Researcher: The target is an AraC family transcriptional regulator from an unclassified Halomonas, possibly just one domain of it: MQETCDRLMGQAQAATGASSSVYRILMELPGDFPSMEQVACTLNMTSQTLRRRLEAEGTTFQIIADEVRSTLAHEYLRTTKFSVLDIAILLGFSNSAGFRKALKRWTGMIPSQIRR

The starting minibinder is: MPSPDERLAVALAKRARSGREFVRMMRETGYSDEEIERFAEGLRNYLPPEEWEKLRKEVKEELRQ

Structure prediction before any mutation:
Amino acid sequence: MQETCDRLMGQAQAATGASSSVYRILMELPGDFPSMEQVACTLNMTSQTLRRRLEAEGTTFQIIADEVRSTLAHEYLRTTKFSVLDIAILLGFSNSAGFRKALKRWTGMIPSQIRR
Amino acid sequence: MPSPDERLAVALAKRARSGREFVRMMRETGYSDEEIERFAEGLRNYLPPEEWEKLRKEVKEELRQ
């Protein structure tokens, strides 16, 4: 029933690879959503090295970033009164239109449907 | 982990071109001037020192009444 929460907790405990490190950094760092270069720097490696390690683990930075953005978007919409523009800013979008398009792609929903 | 409010303040600070713009964005979001000043001080932990000092000075000037 609570498989999503248990899966995230299991990932943090079981995974020691680059993908779990990227996920943790994206969830913890405040401000503008960090670039792959910034995350790689935090991990003391080049972007090329990070990319290769993620590929070896069967994923990409973009896949992980989209997962984090979707998770945070859902959380912000359900637990805060932030405007859609504020949420877009938090997730690194240039404007709310880009965020709404991405949210629809990730969840099939618009912001008001998630807030219900 | 940083709070949603802290995350937003950092995001707006990195987007703003000046402390004046930062204050404008924070006010539009709905923060009081007292909250904005507190957030600007806390940005020390999230911005390069030179950027933080410039932002803090400009915010202080903008909030002066």

Modeller: Every structure and binding effect we discuss is a computational prediction, not a measurement.

Researcher: Would P4V/D5A strengthen how the binder grips the target?

Modeller: No, the predicted grip weakens, so we keep the starting design. In the binder's first helix, Pro4 rests against the target's Tyr76, Thr80 and Phe82, while Asp5 only grazes Phe82. The variant has no reliable bound arrangement, so its contacts can't explain the loss, and neither change can be singled out.

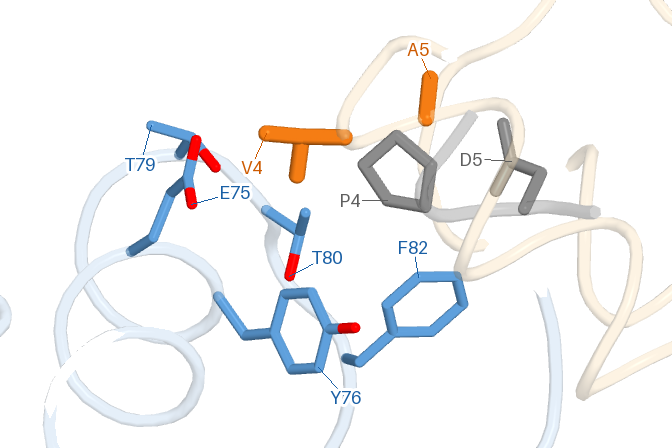
P4V/D5A beside the target's Tyr76, Thr80 and Phe82, with old side chains gray, new ones orange and target residues blue. The close-ups each come from a single predicted structure, whose polar contacts are dashed; the discussion ignores those that don't recur across predictions.

Researcher: How would binding shift if the binder took on L12W?

Modeller: It would probably strengthen greatly. Leu12, in the first helix, touches only the target's Ile89. Tryptophan keeps that contact, reaches Leu85 and hydrogen-bonds to Asp86. A broad ring with a hydrogen-bond donor seems well suited to a greasy patch bordered by an acid. This becomes the working design.

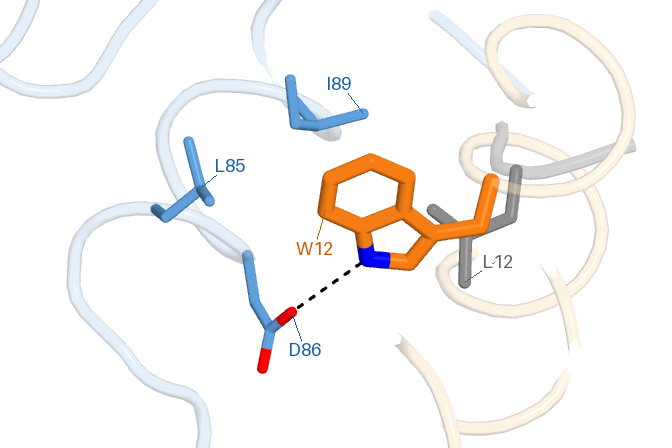
L12W with the target's Leu85, Asp86 and Ile89.

Researcher: True or false: relative to the working design, V10Y would favor binding.

Modeller: False; predicted binding is about the same. Val10, in the first helix, lies against the target's Gly31, whereas tyrosine lies against Pro30 and Asp32. It appears to trade one hold on that loop for another, so valine stays.

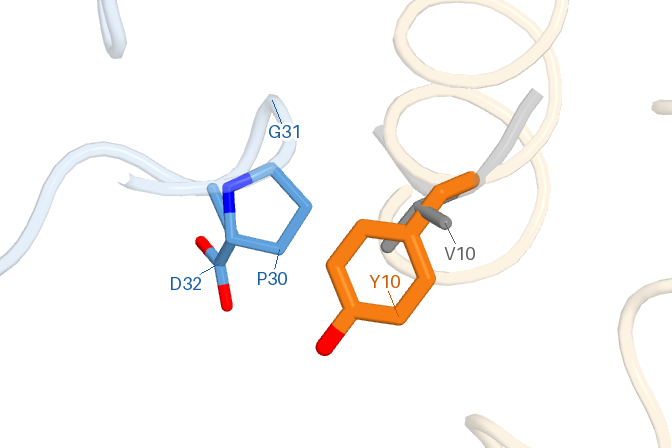
V10Y with the target's Pro30, Gly31 and Asp32.

Researcher: Say we engineered D5Y/K14Y into the binder. Gain, loss, or no real change?

Modeller: A predicted loss, so both are dropped. Tyr5 settles against the target's Thr80 and Phe82, where aspartate hardly made contact. Farther along the first helix, though, Lys14 had a salt bridge to the target's Asp32, and Tyr14 finds no lasting partner. Losing that charge pair may contribute, but this design can't separate the two changes.

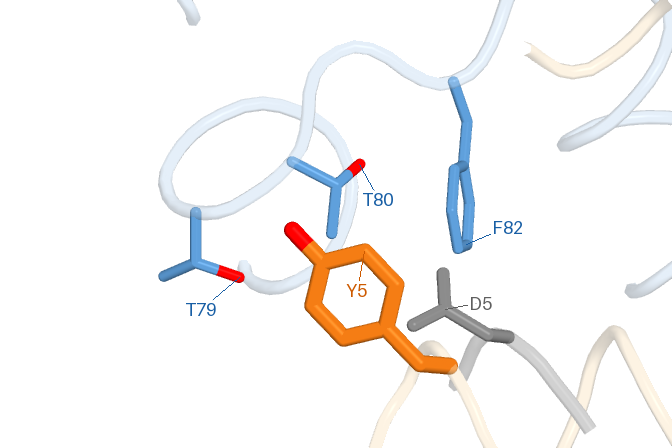
D5Y with the target's Thr79, Thr80 and Phe82.

Researcher: Before I put A11R/Y31F on the order sheet, does it hurt binding?

Modeller: Yes, predicted binding suffers badly. The binder's Ala11, in the first helix, sits against the target's Leu90, and its loop residue Tyr31 brushes the target's Phe82. No convincing complex emerges for the variant. Arginine could crowd a tight spot, or the tyrosine hydroxyl could matter, but both are guesses. We keep neither change.

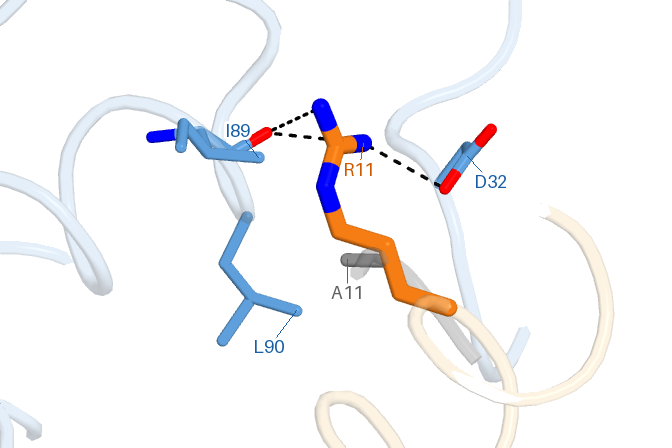
A11R with the target's Asp32, Ile89 and Leu90.

Researcher: Would R7V tighten the binder's grip?

Modeller: No, it is predicted to loosen it greatly. From the first helix, Arg7 hydrogen-bonds to the target's backbone at Met27 and Leu29. Valine touches the target's Pro30 and Leu90, but its side chain can't donate hydrogen bonds. The binder's Trp12 also loses its bond to Asp86. Greasy contact seems a poor substitute for that polar anchor, so arginine stays.

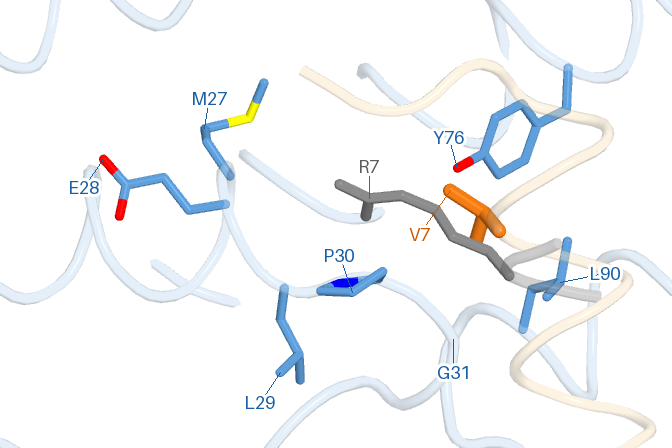
R7V with the target's Met27, Leu29, Pro30 and Leu90.

Researcher: What would V10R do to binding?

Modeller: It would likely weaken sharply, so we keep Val10 against the target's Gly31. The arginine variant has no dependable placement, leaving no new contacts to interpret. Since tyrosine was tolerated, size alone is an unlikely cause. Charge or flexibility may be unwelcome here, despite the target's nearby Asp32.

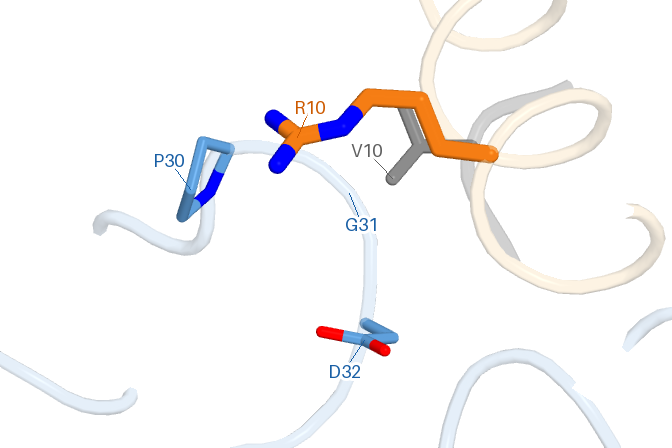
V10R with the target's Pro30, Gly31 and Asp32.

Researcher: True or false: P4Y/L8G would favor binding over the working design.

Modeller: True, according to the prediction. Pro4 touched the target's Phe82, whereas Tyr4 lies along a target helix at Leu72, Glu75 and Tyr76. One turn later in the binder, Gly8 gives up most of leucine's contact with the target's Phe82, Asp86 and Leu90. The binder repositions, and its Arg7 gains backbone hydrogen bonds to the target's Leu26 and Gly31. Perhaps glycine makes room while tyrosine supplies a new foothold, but the credit belongs to the pair. Both join the working design.

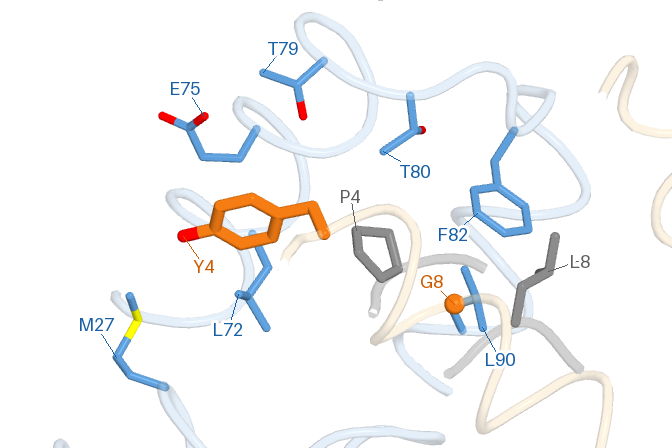
P4Y/L8G with the target's Leu72, Glu75, Phe82 and Leu90.

Researcher: Suppose we introduce T29V. Gain, loss, or no real change?

Modeller: A large predicted loss, so it is set aside. The binder's Thr29, in its second helix, touches the target's Lys81 and Phe82, and so does valine, so those contacts don't explain it. Elsewhere, the binder's Tyr31 lets go of Lys81, and Trp12 loses Ile89. Replacing a hydroxyl with a methyl may unsettle the neighbors.

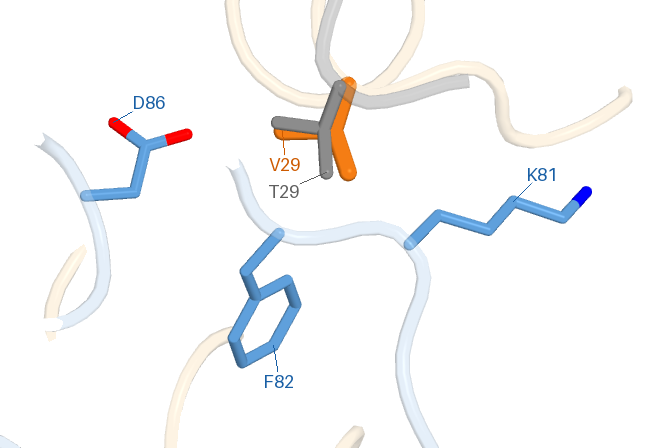
T29V with the target's Lys81, Phe82 and Asp86.

Researcher: Before I order Y31H, would it hurt binding?

Modeller: Yes, severely, in the prediction. In the working design, the binder's loop residue Tyr31 hydrogen-bonds to the backbone of the target's Lys81 and leans on both Lys81 and Phe82. Histidine keeps only the packing against Lys81. Its shorter side chain probably can't do both jobs, so tyrosine stays.

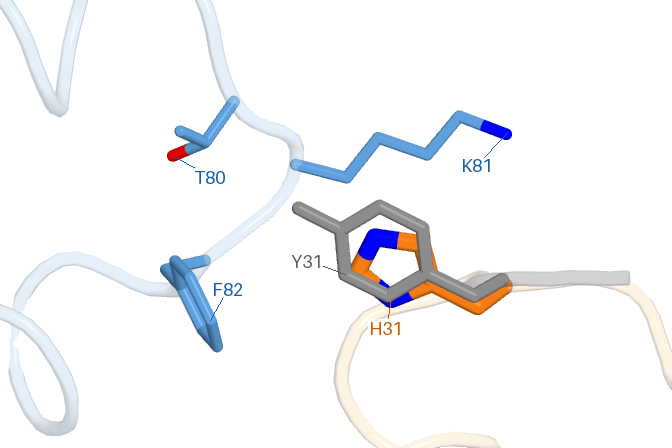
Y31H with the target's Thr80, Lys81 and Phe82.

Researcher: Would T29K strengthen the binder's hold?

Modeller: Yes, the predicted hold is much stronger. Threonine touched the target's Lys81 and Phe82. Lysine leaves Lys81, keeps Phe82 and extends to Asp86, forming a salt bridge. The likely advantage is a hydrocarbon stem that can lie against the aromatic ring while its positive tip meets the acid. Lys29 enters the working design.

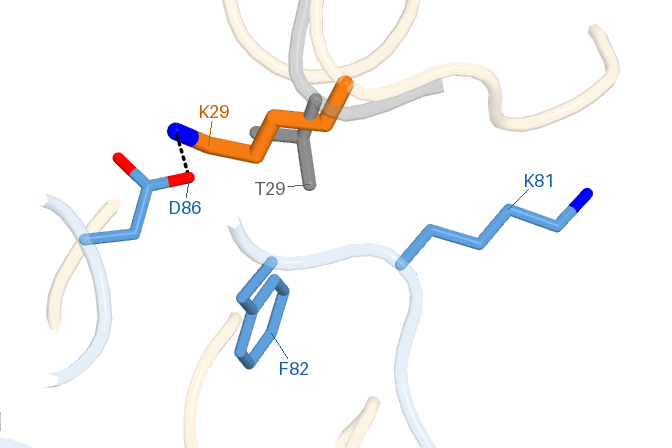
T29K with the target's Lys81, Phe82 and Asp86.

Researcher: How would binding respond to A11Q?

Modeller: It would probably fall a long way. The binder's Ala11 now nestles against the target's Gly31 and Asp32. Glutamine touches Gly31 and Leu90 instead, and the backbone hydrogen bond between the binder's Arg7 and the target's Gly31 disappears. A longer side chain may prop the helix away from that loop, which would also fit the earlier design containing A11R. Alanine stays.

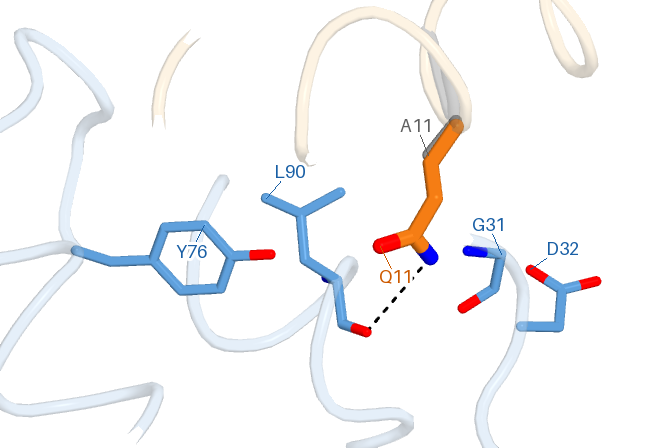
A11Q with the target's Gly31, Asp32 and Leu90.

Researcher: True or false: D5Y on its own would favor binding in the current working design.

Modeller: False; it is predicted to disfavor binding strongly. The binder's Asp5 now touches the target's Thr80. Tyrosine keeps that, adds Phe82 and hydrogen-bonds to the backbone of Lys81. However, the binder's Trp12 loses the target's Ile89 and Leu90, and its Lys29 loses Phe82. The local gain seems to come at the expense of more valuable contacts, so we leave it out.

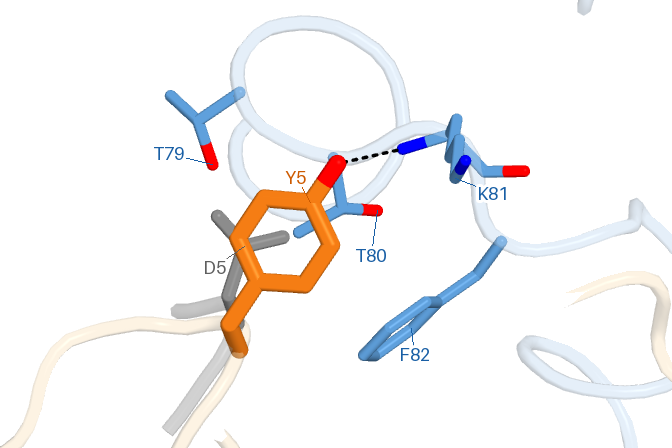
D5Y with the target's Thr80, Lys81 and Phe82.

Researcher: Say we put in D5S. Gain, loss, or no real change?

Modeller: A loss, as modelled. Serine only skims the target's Thr79, Thr80 and Phe82, where aspartate sat against Thr80. The binder's Lys29 also loses its packing against Asp86. With both a larger and a smaller neutral residue faring worse, aspartate's particular size or charge may matter, though the contacts don't say which. Asp5 remains.

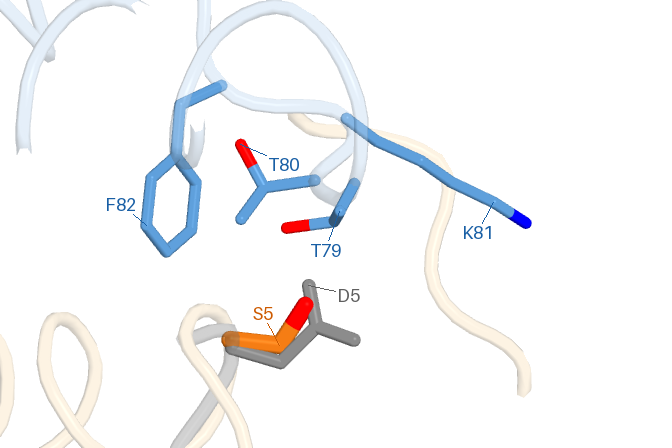
D5S with the target's Thr79, Thr80 and Phe82.

Researcher: Before K29D goes on the order sheet, does it hurt binding?

Modeller: Yes, binding is expected to suffer heavily. The binder's Lys29 lies against the target's Phe82 and pairs with Asp86, whereas aspartate makes no stable target contact. The binder shifts, and its Arg7 loses a hydrogen bond and packing with the target's Tyr76. A short acid is probably repelled by Asp86, so we keep lysine.

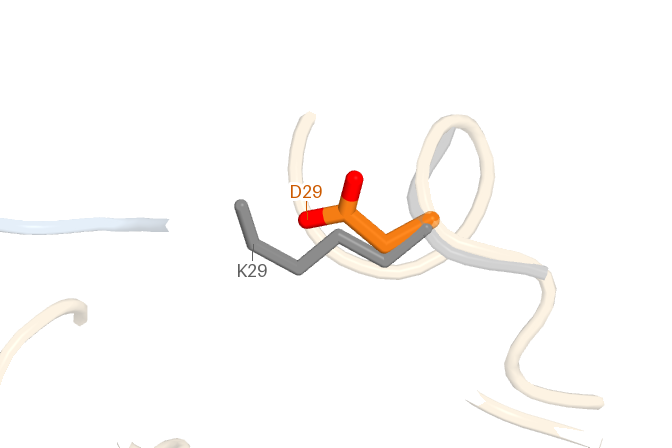
K29D with the old binder laid onto the new pose, where no target residue is close enough to be drawn.

Researcher: Would Y4F/R15A improve the grip?

Modeller: No, the predicted grip is far weaker, and the variant has no trustworthy bound position. In the first helix, Tyr4 had rested on the target's Glu75 and Tyr76, and Arg15 had formed a salt bridge with Asp32. The pair removes a hydroxyl and a positive charge together, so either could be responsible. Neither change is kept.

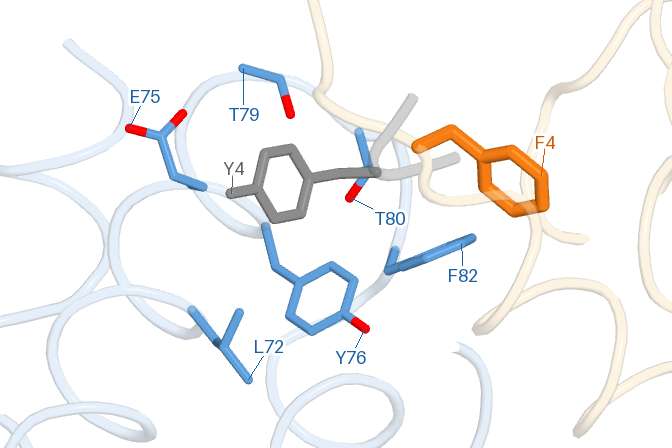
Y4F laid onto the earlier design's pose, with the target's Leu72, Glu75 and Tyr76.

Researcher: Which design comes out best overall?

Modeller: The one carrying P4Y/L8G/L12W/T29K, which has a confidently modelled interface and is predicted to bind far better than the start: MPSYDERGAVAWAKRARSGREFVRMMREKGYSDEEIERFAEGLRNYLPPEEWEKLRKEVKEELRQ

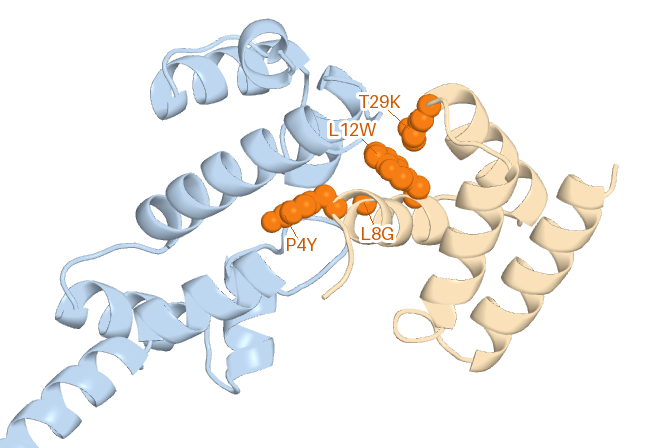
The whole final complex, with the target pale blue, the binder pale orange and the side chains that differ from the start as orange spheres.

Researcher: So what does this target want from a binder?

Modeller: The predictions favor holding two regions at once. At the target's stretch from Leu26 to Asp32, they favor arginine at binder position 7 to hydrogen-bond with the backbone, a small alanine at 11 and an uncharged residue at 10. Arg15 supplies a salt bridge to Asp32, though its contribution was never isolated.

Around the target's Phe82, Asp86, Ile89 and Leu90, they favor tryptophan at binder position 12 for broad packing and lysine at 29 to pair with Asp86. Tyrosine at 31 ties down the backbone of the target's Lys81, and aspartate is preferred at 5, beside Thr80. Tyrosine at 4, against the target's Glu75 and Tyr76, is favored together with glycine at 8.

They argue against valine at binder position 7, arginine at 10, long side chains at 11, valine or aspartate at 29, histidine at 31, and tyrosine or serine at 5. Extra contacts at one position can be a bad trade when they loosen the anchors elsewhere.